The target was a bacterial monooxygenase.

Target sequence: MSAEQGTYDWVGIVMAKSAEGDSVARVLGRREDVEVIEQPSFWEIKARDRLVIDFDDVSEELGFEVDGYAIQHEMSTHYGRLVATDDALMLFSDPLEAMEHLSR

Starting nanobody (VHH), numbered sequentially along the chain: QVQLQESGGGLEQAGDSLRLSCAASGLTDSRAWMGWFRQAPGKEREFVAYIKWSSGITYYTNSVKGRFTISRDNAKNTVYLQMNSLKPEDTAVYYCARSRRLITGTSGDPDTYWGQGTQVTVSS

Computed backbone of the complex, before any changes:
Amino acid sequence: MSAEQGTYDWVGIVMAKSAEGDSVARVLGRREDVEVIEQPSFWEIKARDRLVIDFDDVSEELGFEVDGYAIQHEMSTHYGRLVATDDALMLFSDPLEAMEHLSR
Amino acid sequence: QVQLQESGGGLEQAGDSLRLSCAASGLTDSRAWMGWFRQAPGKEREFVAYIKWSSGITYYTNSVKGRFTISRDNAKNTVYLQMNSLKPEDTAVYYCARSRRLITGTSGDPDTYWGQGTQVTVSS
Repeated sequence: MSAEQGTYDWVGIVMAKSAEGDSVARVLGRREDVEVIEQPSFWEIKARDRLVIDFDDVSEELGFEVDGYAIQHEMSTHYGRLVATDDALMLFSDPLEAMEHLSR
Repeated sequence: QVQLQESGGGLEQAGDSLRLSCAASGLTDSRAWMGWFRQAPGKEREFVAYIKWSSGITYYTNSVKGRFTISRDNAKNTVYLQMNSLKPEDTAVYYCARSRRLITGTSGDPDTYWGQGTQVTVSS
């Protein structure tokens, strides 16, 4: 029995139930491959292999501009390799894929 | 107002390659996702690929990962879909799409601009 490469490689974030966190959960929840789990005081948002949090998408949902610092302030933890660029926070299970986006 | 013009559709055999193009006119908003959905006969339109205009970040549906590549040419306001290792199940009308939001679970986003569609047919 062989596990498919990537079948066990979840990435994810835990977001506070704030205006920013709620907006991130709503934005990411409109994607087919993203699972949003609502808990009493936080959101868990996860995907296999890769998760992209585009700042423009979150800003549009929220109604005002946010950047990676504002989003990360509401993020209590994550799993996967987090890469922050000017345009997005990205999480990767594969470190080689993450390296492709460094120095954005 | 954004207008989208697809080209490059055609008839191919399984295993072959095809490149679709979509030229946008009036594109000035770098915050958009631009890409492709497809609709096979008797099925709902489904997401294929998007690229973020400002950053070049790409997103693909699982069934095309590793086979299809989306890219853009900034100077021509054009996105391309390189479709390799074509399969009969890739047969569909391919629609160019532009939206301010990355929405993959529905083809009905009211903010999406759509092209007219180009037929891709893959025979076995």

All structures were computed, and every change in binding reflects a model's prediction for the interface rather than a measurement.

## Mutant 1: I103E

Should I103E be made, the model predicted, recognition of the target would continue essentially unaltered. Glu103 in CDR3 lay against the target's helical Arg30, as isoleucine had, but formed no salt bridge despite its complementary charge. The binder's neighbouring Leu102 lost its backbone hydrogen bond to target Asp57. The starting design remained the running best.

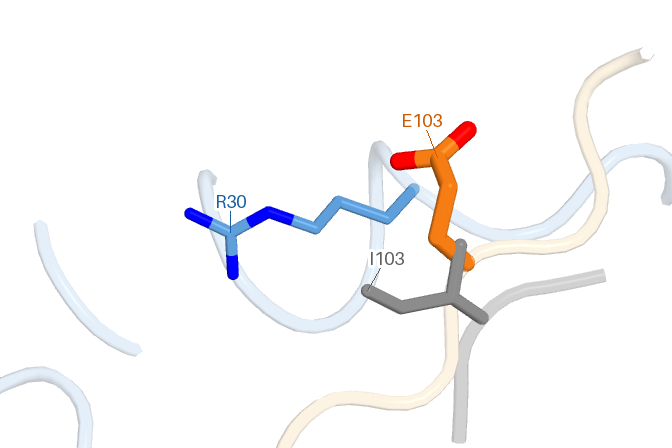
I103E beside target Arg30, with the old side chain in gray, the new one in orange and target residues in blue. Dashes in these pictures mark polar contacts in a single prediction; a bond that most other predictions lack is treated as absent in the text.

## Mutant 2: R31K + T58D

With R31K + T58D, predicted binding came out stronger than for the running best. In CDR1, Lys31 retained arginine's packing against target Asp56 and its salt bridge to Glu65, but not the bridge to Asp56. In CDR2, Asp58 kept threonine's backbone hydrogen bond to target Arg50 and added a salt bridge to it. This charge pair plausibly contributed, although neither mutation was tested alone. Both were carried forward.

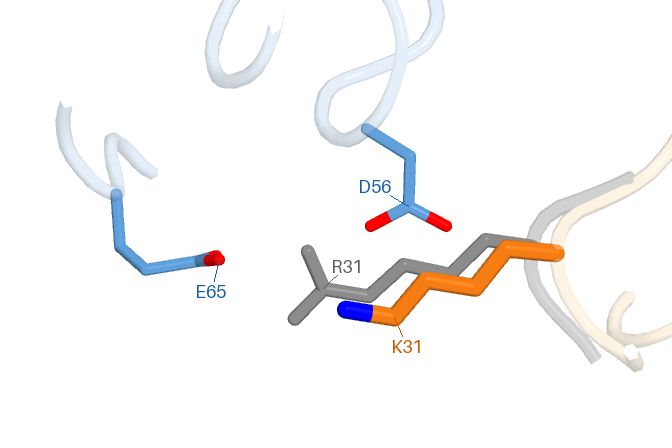
R31K with target Asp56 and Glu65.

## Mutant 3: S55T + Y59F

The change was S55T + Y59F, and its predicted effect was a far looser hold on the target. In CDR2, Ser55 had rested against target Asp87, while Tyr59 had lain across Val52 and Asp33, hydrogen-bonding to the latter. The mutant could not be placed reliably. Loss of the tyrosine hydroxyl or crowding by threonine's methyl group might have been responsible, and the pair was discarded.

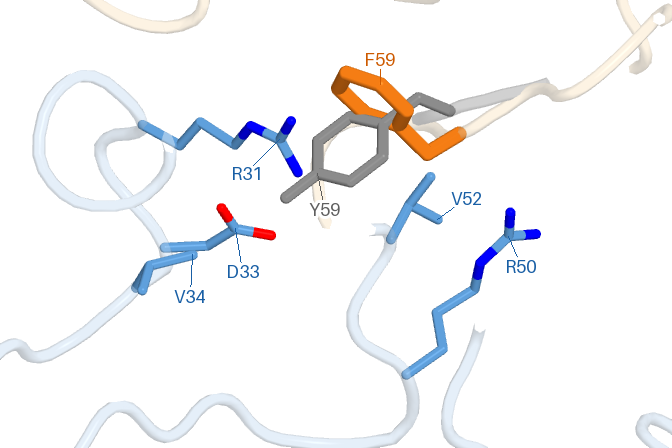
Y59F laid onto the earlier design's pose, with target Arg31, Asp33, Val34, Arg50 and Val52.

## Mutant 4: I103L + G105N

The I103L + G105N mutant's computed affinity decreased sharply. In CDR3, Leu103 preserved the contact with target Arg30. Gly105 had only grazed Arg30 and Glu32, whereas Asn105 made a main-chain hydrogen bond with Arg30, and the binder's Lys31 gained a salt bridge to target Asp56. These contacts did not explain the decline, and neither mutation was kept.

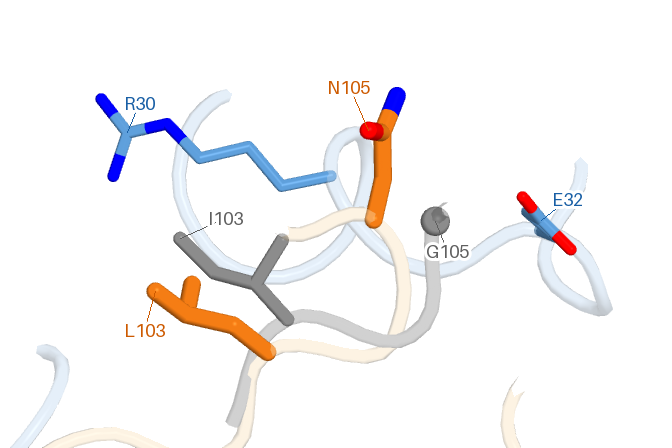
I103L + G105N with target Arg30 and Glu32.

## Mutant 5: L102Y

Predicted binding after L102Y deteriorated greatly. Leu102 in CDR3 had leaned on Arg31 in a target loop, where leucine could cover the hydrocarbon portion of the arginine side chain. With tyrosine, the model found no trustworthy arrangement of the complex, perhaps because the larger, rigid ring fitted poorly. Leucine was retained.

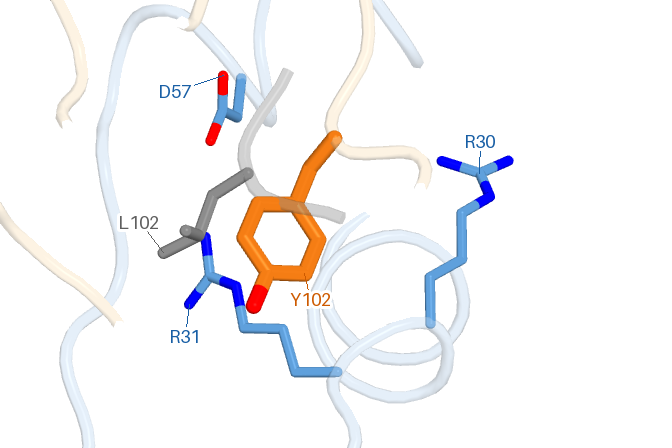
L102Y with target Arg30, Arg31 and Asp57.

## Mutant 6: L102N

Against the running best, the L102N mutant lost heavily on predicted affinity and was set aside. Asparagine is close to leucine in size but polar, and it too left the binding geometry uncertain. Excess bulk could not account for this result, which suggested that the contact with target Arg31 needed a nonpolar surface as well as a suitable shape.

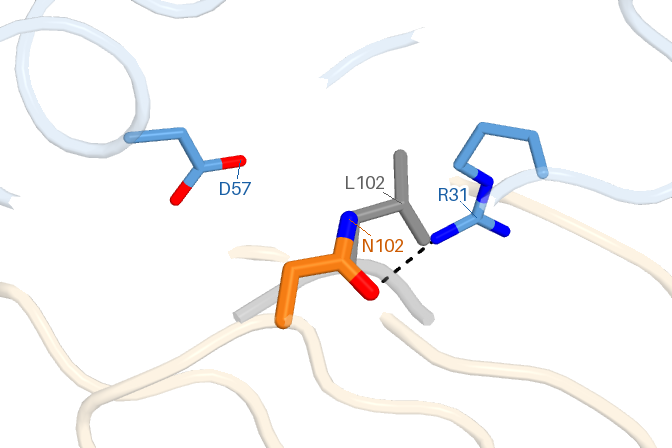
L102N with target Arg31 and Asp57.

## Mutant 7: G56D + I103Y

Were G56D + I103Y made, recognition of the target was expected to deteriorate. Position 56 in CDR2 made no consistent contact as either glycine or aspartate, and Tyr103 sat against target Arg30 as isoleucine had. The contacts therefore offered no explanation, though an added carboxylate may have been unwelcome near this largely acidic surface. The running best was unchanged.

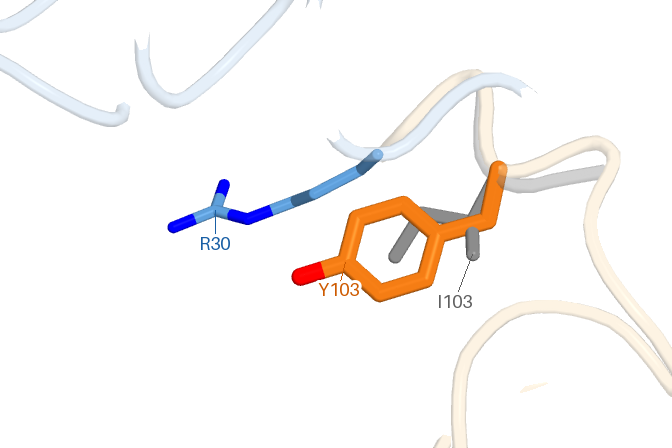
I103Y with target Arg30.

## Mutant 8: I57R

With I57R, modelled binding came out much weaker than for the running best. Ile57 in CDR2 had covered Val52 and Met90, a hydrophobic patch on the target's strands. Arginine still touched Met90 but left Val52, forming a hydrogen bond to Thr85 and a salt bridge to Asp87. The binder's Ser55 exchanged packing for a hydrogen bond with Asp87, and its Asp58 lost both links to target Arg50. The new polar contacts apparently could not compensate, so isoleucine stayed.

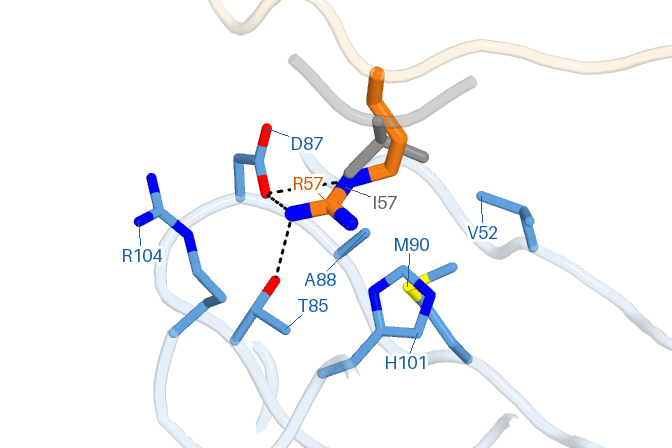
I57R with target Val52, Thr85, Asp87, Ala88, Met90, His101 and Arg104.

## Mutant 9: L102F

For L102F, the computed hold on the target was looser, and the mutation was not adopted. Phenylalanine kept leucine's contact with target Arg31, reached Val52 and made backbone hydrogen bonds to Arg31 and Asp57, but the binder shifted. Its Ser54 and Ser55 gained hydrogen bonds to target Asp87, and its Ile57 met Thr85. Meanwhile, its Trp33 lost the hydrogen bond to target Asp57 and its Asp58 disengaged from Arg50. A nonpolar ring thus seemed less disruptive than tyrosine or asparagine, yet too large for the original fit.

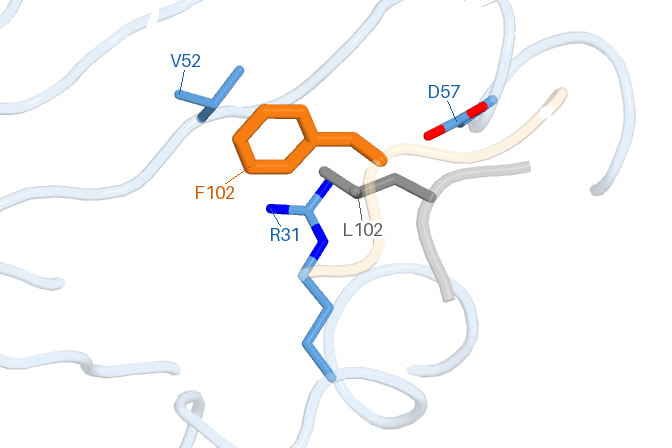
L102F with target Arg31, Val52 and Asp57.

## Mutant 10: Y59R + R100P

The Y59R + R100P mutant's predicted affinity decreased steeply, and no dependable pose emerged. The binder gave up both the CDR2 tyrosine that met target Asp33 and Val52 and the CDR3 arginine that formed a salt bridge with Glu60. Proline could also have distorted the loop. Any of these changes might have sufficed, and both mutations were dropped.

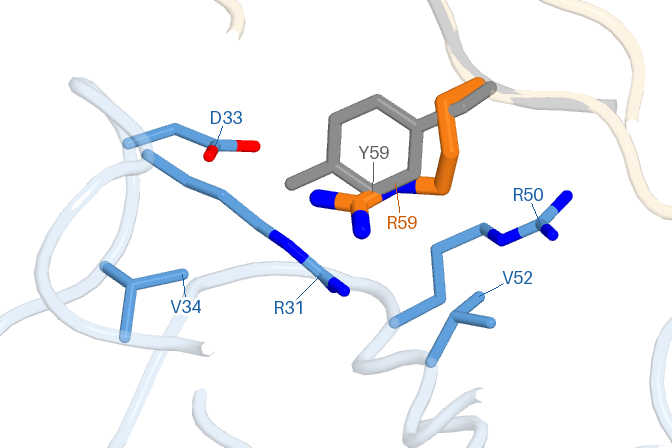
Y59R laid onto the earlier design's pose, with target Arg31, Asp33, Val34, Arg50 and Val52.

## Mutant 11: T106S

Modelled binding after T106S remained comparable. Threonine and serine each only brushed target Glu32, suggesting that the methyl group at this peripheral CDR3 position contributed little. The running best kept its threonine.

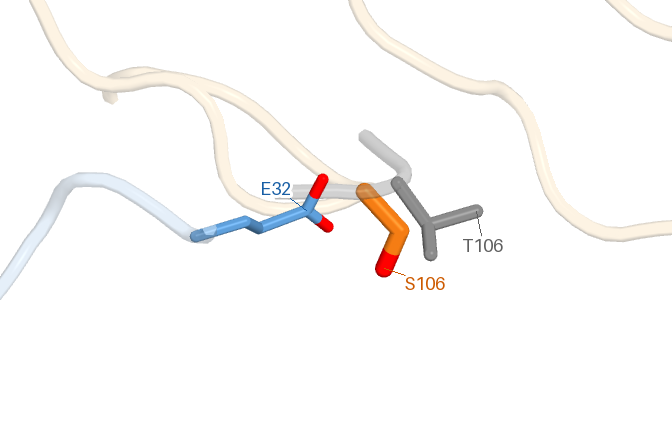
T106S with target Glu32.

## Mutant 12: G56Q + I57F

Against the running best, G56Q + I57F lost on computed affinity by a wide margin and was rejected. In CDR2, Gln56 made marginal contact with target Arg104, which glycine had not, while Phe57 touched Ala88 and Met90 in place of Val52 and Met90. In CDR3, Arg101 came against target Asp57 and Ile103 left Arg30. As with I57R, losing the Val52 contact accompanied a poorer prediction, but replacing the glycine may also have mattered.

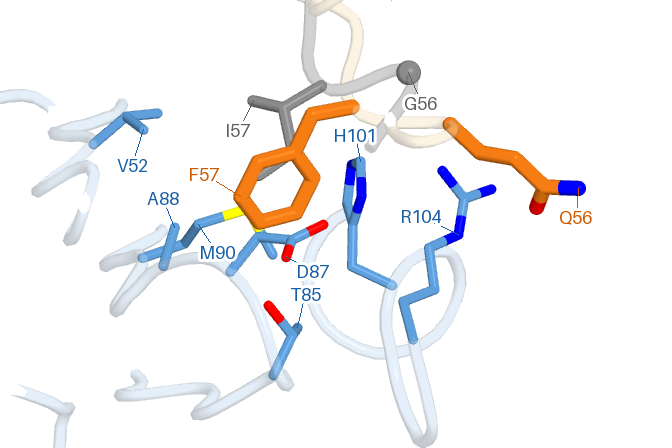
G56Q + I57F with target Val52, Thr85, Asp87, Ala88, Met90, His101 and Arg104.

## Mutant 13: T104K

Should T104K be made, the prediction indicated, recognition would deteriorate severely. Thr104 in CDR3 had hydrogen-bonded to the backbone of target Glu32, and with lysine the model could not settle on a binding mode. A long cationic side chain probably could not reproduce that short-range bond and might have been repelled by target Arg30 and Arg31. Threonine was retained.

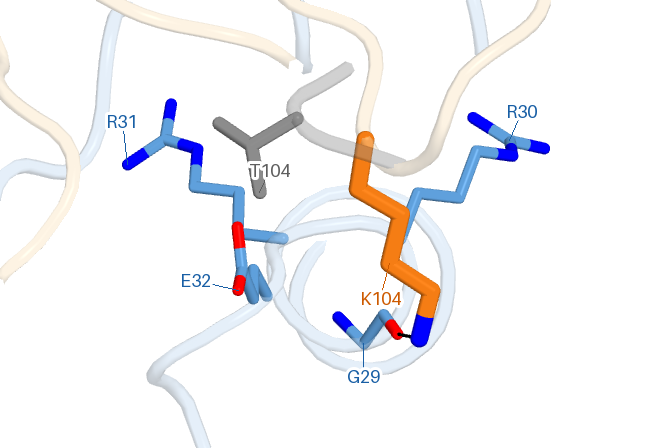
T104K with target Gly29, Arg30, Arg31 and Glu32.

## Mutant 14: D58G

With D58G, predicted binding came out far weaker than for the running best, which kept its aspartate. Glycine made no lasting contact, forfeiting both the salt bridge and the backbone hydrogen bond to target Arg50. Since threonine had supported that hydrogen bond without a charge, glycine's flexibility may have loosened this stretch of CDR2.

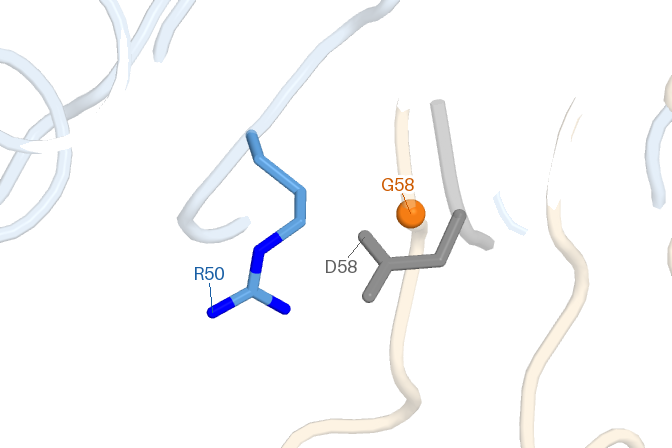
D58G with target Arg50.

## Mutant 15: S54R

The change was S54R, and its predicted effect was a tighter hold on the target. Ser54 in CDR2 had scarcely reached target Asp56. Arginine extended along Asp56 and Asp87 and formed a salt bridge with Asp56. Unlike I57R, it introduced positive charge without sacrificing a hydrophobic contact, which probably explained the benefit. This mutant became the running best.

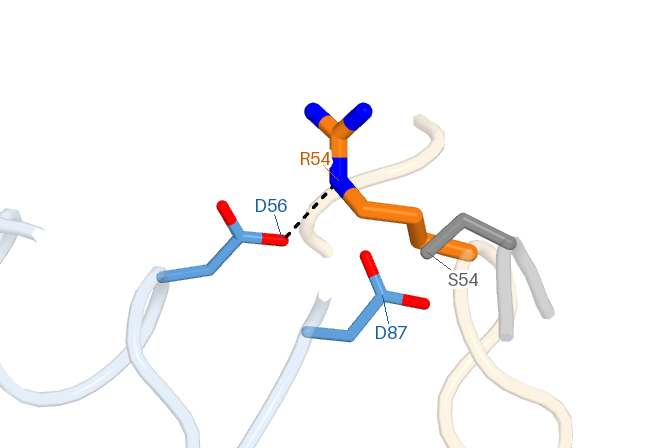
S54R with target Asp56 and Asp87.

## Mutant 16: W33Y + I103E

The W33Y + I103E mutant's predicted affinity increased, and both mutations were kept. In CDR1, Tyr33 preserved tryptophan's packing and hydrogen bond with target Asp57 but no longer touched Asp54. In CDR3, Glu103 took over isoleucine's contact with target Arg30, and Arg101 now also lay against Arg30. Glutamate may have eased the repulsion between these arginines. However, I103E alone had been neutral in the starting design and W33Y was never isolated, so the gain could not be assigned to either.

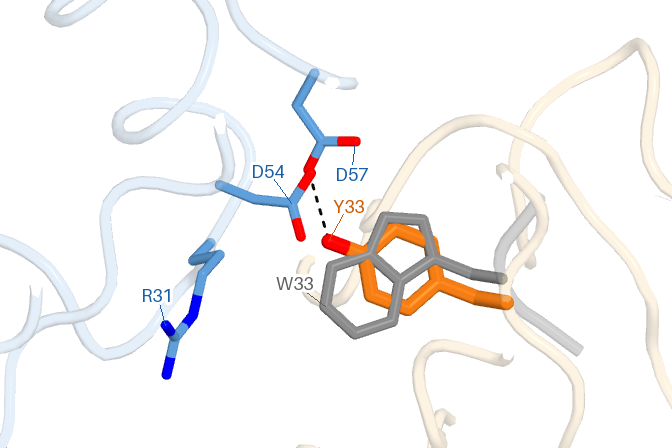
W33Y with target Arg31, Asp54 and Asp57.

## The resulting design

The best design overall carried R31K + W33Y + S54R + T58D + I103E. It had a confidently modelled interface and was predicted to bind far better than the starting nanobody.

Final sequence: QVQLQESGGGLEQAGDSLRLSCAASGLTDSKAYMGWFRQAPGKEREFVAYIKWRSGIDYYTNSVKGRFTISRDNAKNTVYLQMNSLKPEDTAVYYCARSRRLETGTSGDPDTYWGQGTQVTVSS

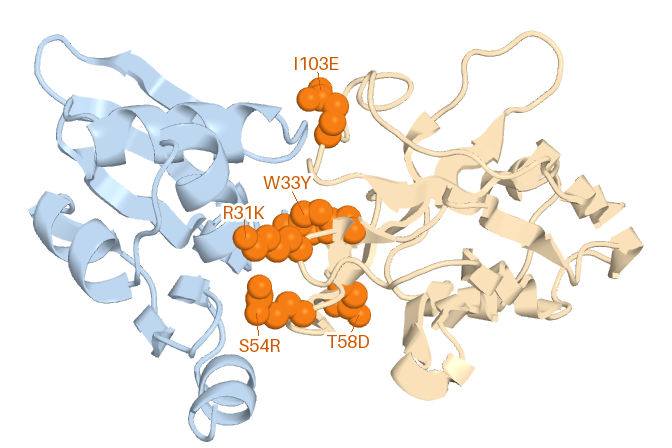
The whole final complex, with the target in pale blue, the binder in pale orange and side chains that differ from the start as orange spheres.

The predictions favored positive charge facing the target's acidic residues. Binder Lys52 formed salt bridges with target Asp54, Asp56 and Asp57, Arg54 with Asp56, Lys31 with Glu65, and Arg100 with Glu60. At binder position 33, an aromatic hydrogen-bond donor met target Asp57.

Elsewhere, the model preferred moderately sized aliphatic side chains: binder Ile57 over target Val52 and Met90, and Leu102 against target Arg31. It also favored the binder's short, polar Thr104 beside the backbone of target Glu32. Binder Asp58 held target Arg50 through a backbone hydrogen bond, although their salt bridge was absent from the final model. Glutamate was tolerated at binder position 103, as was serine at 106.

The substitutions to avoid, on these predictions, were aromatic or polar residues at binder position 102, arginine at 57, glycine at 58 and lysine at 104. Replacing the binder's Ser55, Gly56, Tyr59, Arg100 or Gly105 was disfavored only in double mutants, so their individual importance remained uncertain. In general, new contacts were not rewarded when they displaced those already holding the binder in position.